# Mutating a minibinder against a clostridial Spo0A homolog

The target is a Stage 0 sporulation protein A (Spo0A) homolog from Clostridia, and the sequence used here may cover just one domain. The site is a mostly helical surface where methionines and aromatic rings sit among polar and charged side chains.

Target sequence: MRIALCSYSQKEKETALLMRLGKVDRFDNGVFCVYAMQRDGPYDAVVVMEDGARGMNFCMSIRGYSKDVPLLWISDQAEFEPQSRRMQADTFLVKPVTEYQLREAVSQLLQKTTRRNEPREEDE

Starting sequence of the 92-residue minibinder: SFIDFFIGVLEDYIAKASKIDKKYLKKFLKLLKKFGKALHKDPDKAEKILKKMEKVADKMENDPKASKFYASVLVANAGDLAVFLAFVRANS

Every structure and binding effect described here is predicted by computation, and none is measured.

The binder meets the site with helices 1 and 4. Helix 1 lies across target Met56 and Met60 and reaches Gln83 and Arg86. Helix 4 runs from target Phe80, past Ala53 and Asn57, to Val31 and Tyr35. Each mutant is made from, and compared with, the best design so far, called the parent sequence.

## 1. Y13W

Y13W leaves predicted affinity about the same. Binder Tyr13, on helix 1, rests against target Gln83, and the larger tryptophan also reaches Met56. Elsewhere, binder Phe5 loses target Gly64, binder Val9 loses target Gln83, and binder Asp80 gives up its hydrogen bond to target Asn57. The added packing may simply offset those losses. Tyrosine stays.

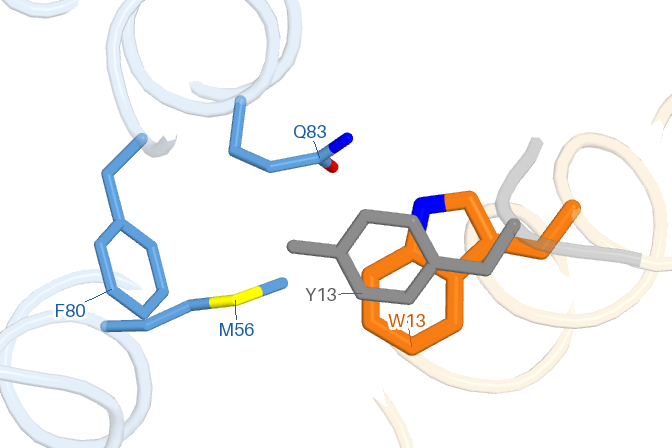
Y13W beside target Met56, Phe80 and Gln83, with the old side chain gray, the new one orange and target residues blue. Only one of the repeated predictions is pictured each time, with dashes for its possible hydrogen bonds; the description keeps to bonds found in a majority of the models.

## 2. D12H

D12H is a predicted loss. On helix 1, binder Asp12 hydrogen-bonds to target Gln83 and forms a salt bridge with Arg86. The mutant cannot be placed reliably on the target, so its contacts are unknown. Histidine is bulkier and lacks the negative charge, which probably makes it a poorer partner for arginine.

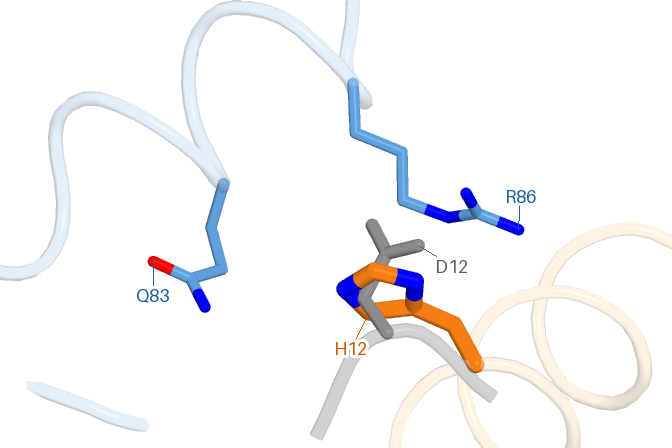
D12H with target Gln83 and Arg86.

## 3. V9E

Predicted affinity falls with V9E. Binder Val9 sits in helix 1 against target Met56 and Gln83, whereas the glutamate mutant has no dependable bound structure. A likely reason is that a longer, charged side chain would have to shed water to occupy a partly hydrophobic spot.

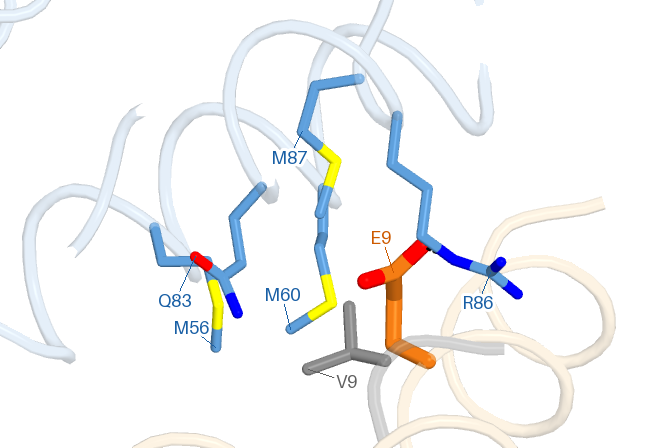
V9E among target Met56, Met60, Gln83, Arg86 and Met87.

## 4. V73I

V73I makes no clear difference to predicted binding. At this helix 4 position, both valine and isoleucine contact target Ala53 and Met56. Binder Asp12 gains packing against target Arg86 and binder Tyr13 gains a hydrogen bond to target Gln83, while binder Val9 loses touch with that glutamine. The site seems to accept an extra carbon without rewarding it, and the parent sequence keeps valine.

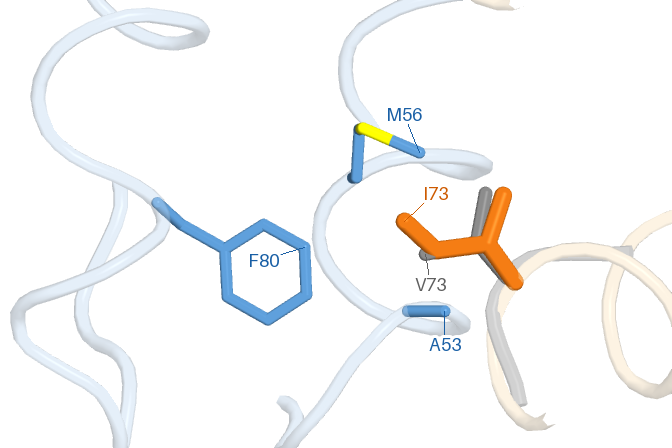
V73I near target Ala53, Met56 and Phe80.

## 5. Y13L

The modelled interface deteriorates with Y13L. The binder's tyrosine lies against target Gln83, and with leucine the binding arrangement becomes uncertain. Since tryptophan is tolerated here, the position probably calls for a broad aromatic face, which a branched aliphatic side chain cannot supply.

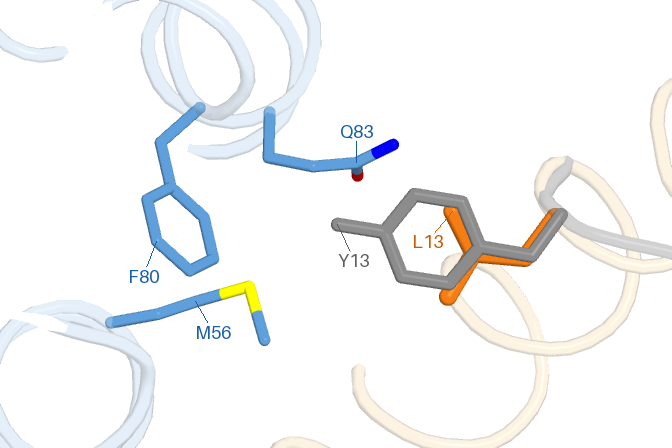
Y13L laid onto the parent's pose, with target Met56, Phe80 and Gln83.

## 6. D12A

D12A gives a predicted loss. Alanine's methyl group can reproduce neither the hydrogen bond to target Gln83 nor the salt bridge to Arg86, and no trustworthy complex emerges. A small replacement and a large one both fare worse, which points to the missing carboxylate more than to crowding.

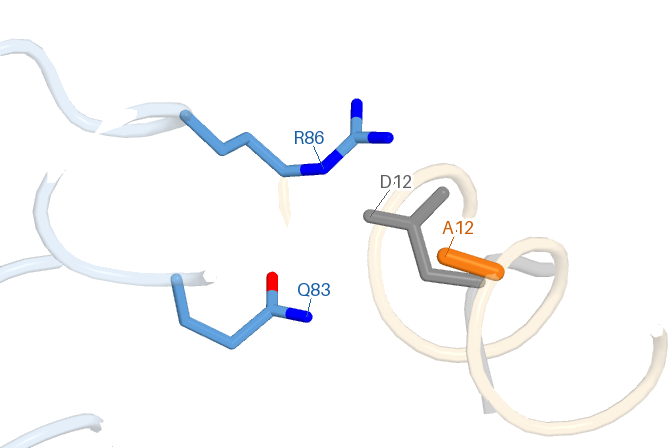
D12A superimposed on the parent's pose, beside target Gln83 and Arg86.

## 7. F84I

F84I is a predicted gain. Binder Phe84, on helix 4, only grazes target Val31, and isoleucine does the same. The new contact appears elsewhere, between binder Phe2 and target Asn57. A smaller side chain might let the helices settle differently, but the local contacts do not explain the gain. The F84I mutant becomes the parent sequence.

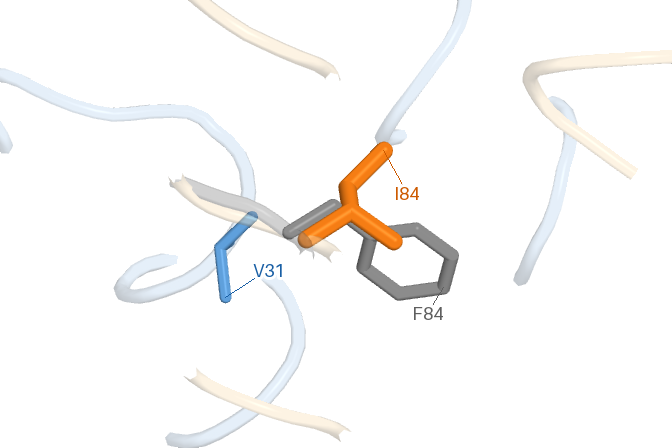
F84I next to target Val31.

## 8. D80L

With D80L, predicted affinity falls. In the parent sequence, Asp80 on helix 4 hydrogen-bonds to target Tyr8 and Asn57 and also packs against that asparagine. Leucine keeps only the packing. Binder Phe2, Phe5 and Phe69 also lose contact with target Asn57, Met87 and Gln77, respectively. Leucine resembles aspartate in shape, so this polar patch seems to need hydrogen bonding as well as fit.

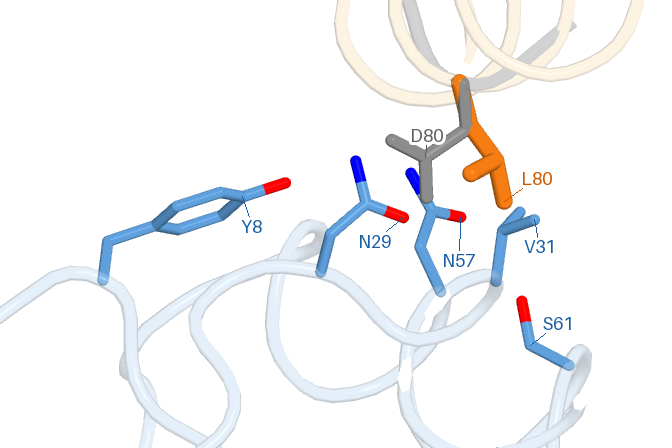
D80L among target Tyr8, Asn29, Val31, Asn57 and Ser61.

## 9. V9M

V9M brings a large predicted loss. Valine fits against target Met56 and Gln83, but the methionine mutant finds no convincing placement. Hydrophobicity alone is apparently not enough. Methionine and glutamate both extend farther than valine, so limited room could account for both results.

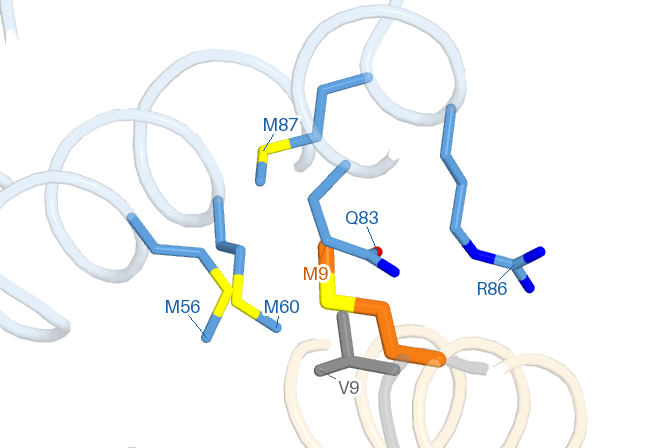
V9M with target Met56, Met60, Gln83, Arg86 and Met87.

## 10. F69G

The modelled interface deteriorates sharply with F69G. Binder Phe69, on helix 4, lies against target Gln77, Glu79 and Phe80, and without it the binder's position is unresolved. Glycine removes the whole side chain and also tends to destabilize helices, so either effect could contribute.

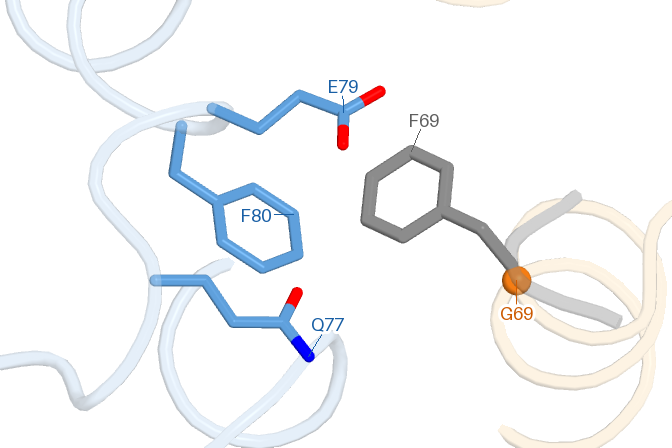
F69G laid onto the parent's pose, near target Gln77, Glu79 and Phe80.

## 11. F2L

Predicted affinity falls steeply with F2L. Binder Phe2, at the start of helix 1, covers target Asn57, Met60 and Ser61. The mutant yields no reliable complex for comparison. Leucine is still hydrophobic, but it probably cannot match the reach and flat face of the ring.

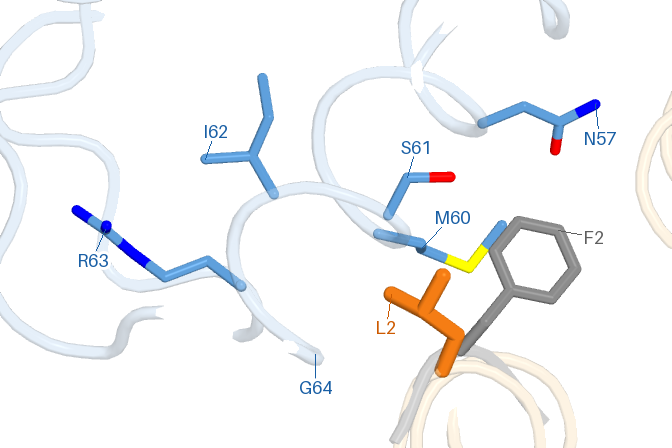
F2L superimposed on the parent's pose, with target Asn57 and Met60 through Gly64.

## 12. F69D

F69D produces a large predicted loss. The ring that meets target Gln77, Glu79 and Phe80 is gone, and the bound arrangement is again uncertain. Aspartate might be repelled by target Glu79, but uncharged glycine also does badly, so lost packing is the simplest shared explanation.

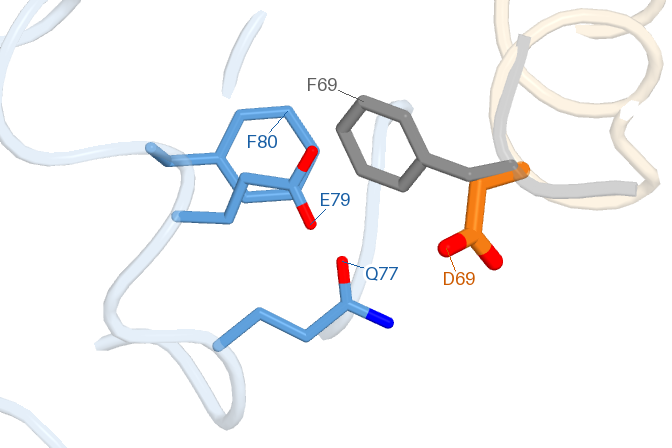
F69D overlaid on the parent's pose, beside target Gln77, Glu79 and Phe80.

## 13. F5Q

F5Q brings a large predicted gain. Binder Phe5, on helix 1, touches target Met60, Arg63, Gly64, Arg86 and Met87. Glutamine keeps the packing against Met60 and Arg63, and binder Ser1 gains a backbone-to-backbone hydrogen bond with target Gly64.

A flexible polar amide plausibly suits a spot flanked by arginines, and removing the ring may let the binder's N-terminus settle against the target. Broader packing does not always make a better modelled interface. The parent sequence is now F5Q+F84I.

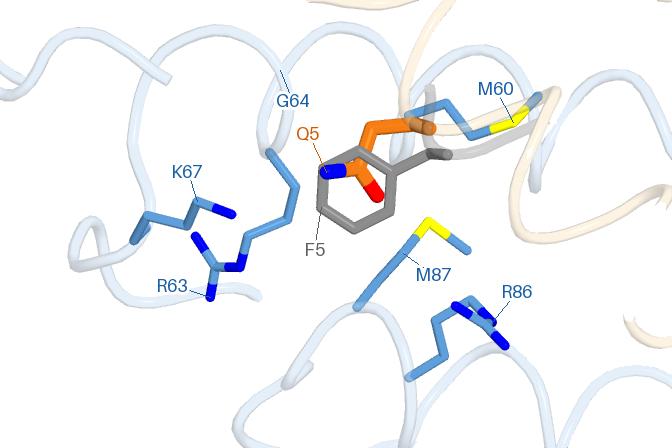
F5Q among target Met60, Arg63, Gly64, Lys67, Arg86 and Met87.

## 14. F6A

Predicted affinity rises with F6A. Binder Phe6, on helix 1, presses against target Met60, which alanine hardly reaches. No new contact accounts for the gain. Perhaps the ring crowds a methionine already covered by binder Phe2 and Gln5, or perhaps alanine's preference for helices helps. The parent sequence becomes F5Q+F6A+F84I.

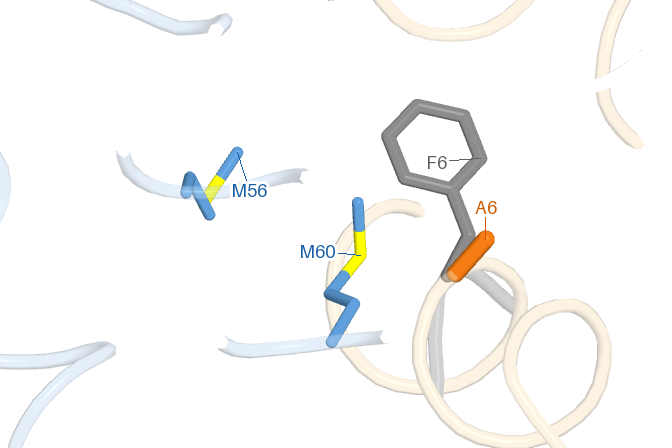
F6A beside target Met56 and Met60.

## 15. S1T

S1T leaves predicted affinity essentially unchanged. The binder's first residue, in the loop ahead of helix 1, hydrogen-bonds to target Gly64 as either serine or threonine. That bond joins backbone atoms, which is probably why the added methyl matters little. Binder Ile84 gains packing against target Val31 without a clear benefit, and serine stays.

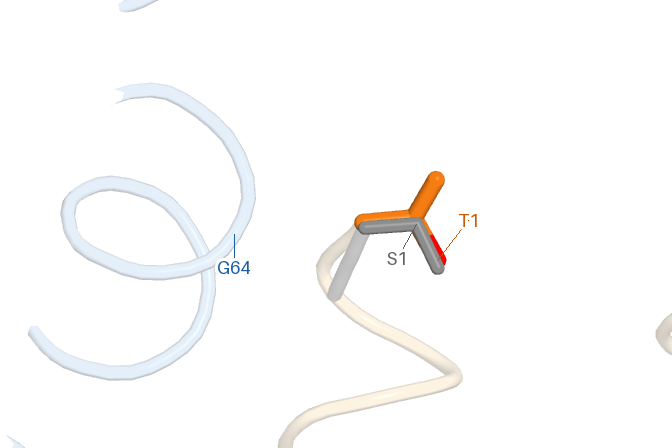
S1T next to target Gly64.

## 16. F2L in F5Q+F6A+F84I

On this parent sequence, F2L is again a predicted loss, though a less severe one. This time the complex can be inspected: leucine keeps target Met60 and Ser61 but loses Asn57. The hydrogen bonds from binder Asp12 to target Gln83 and from binder Asp80 to target Asn57 also disappear, although binder Ile84 gains packing against target Val31. The ring may therefore help seat both helices, and phenylalanine is retained.

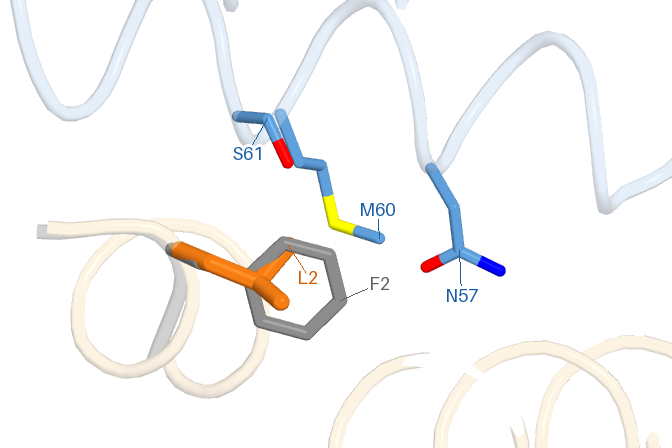
F2L with target Asn57, Met60 and Ser61.

## 17. G36D

G36D has no appreciable effect on predicted binding. Binder position 36 lies on helix 2, and neither glycine nor aspartate makes a lasting contact with the target. The added charge presumably sits too far from the interface to matter, and the mutation is not carried forward.

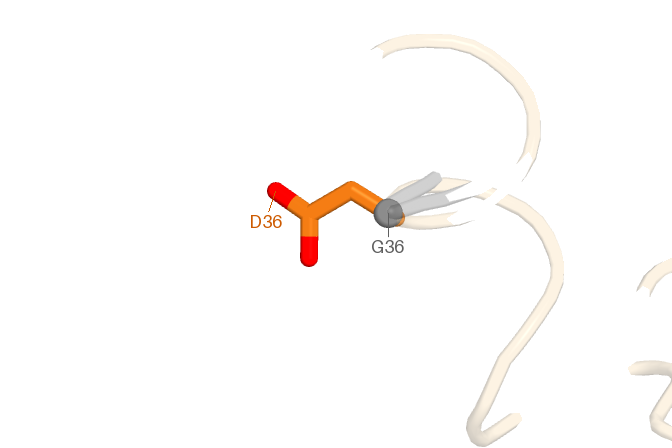
G36D, with no target residue close enough to be drawn.

## The best design and what the target wants

The best design is F5Q+F6A+F84I, a large predicted gain over the starting sequence.

Final sequence: SFIDQAIGVLEDYIAKASKIDKKYLKKFLKLLKKFGKALHKDPDKAEKILKKMEKVADKMENDPKASKFYASVLVANAGDLAVILAFVRANS

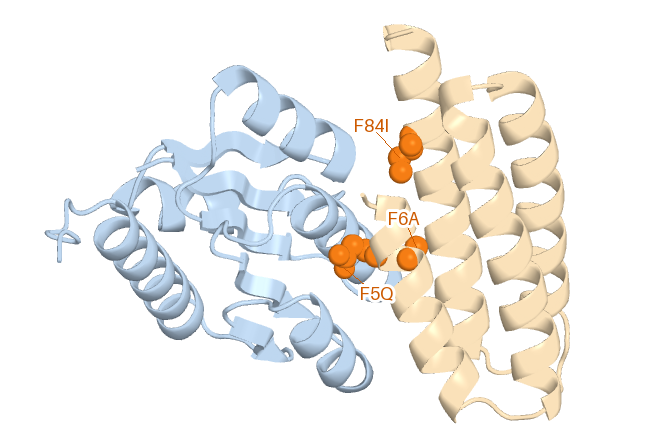
The whole final complex, with the target pale blue, the binder pale orange and the side chains changed by F5Q+F6A+F84I as orange spheres.

The predictions favor aromatic rings at three binder positions: Phe2 over target Asn57, Met60 and Ser61, Phe69 against target Glu79 and Phe80, and tyrosine or tryptophan at position 13 against target Gln83. Around target Met56 they favor branched hydrophobic side chains, with valine at binder position 9 and either valine or isoleucine at 73.

They also favor aspartates facing the polar patches. In the final model, binder Asp12 pairs with target Gln83 and Arg86, and binder Asp80 hydrogen-bonds to target Tyr8, Asn29 and Asn57. Binder Ala76 meets target Ala53, Arg54 and Asn57, and binder Phe87 covers target Val31 and Tyr35, but no mutant tests either position.

Elsewhere, the predictions prefer something smaller than phenylalanine: alanine at binder position 6, isoleucine at 84 and above all glutamine at 5, which also hydrogen-bonds to target Arg86 in the final model. For predicted affinity, the changes to avoid are removing the rings at binder positions 2, 13 and 69, lengthening the side chain at 9, and giving up the carboxylates at 12 and 80.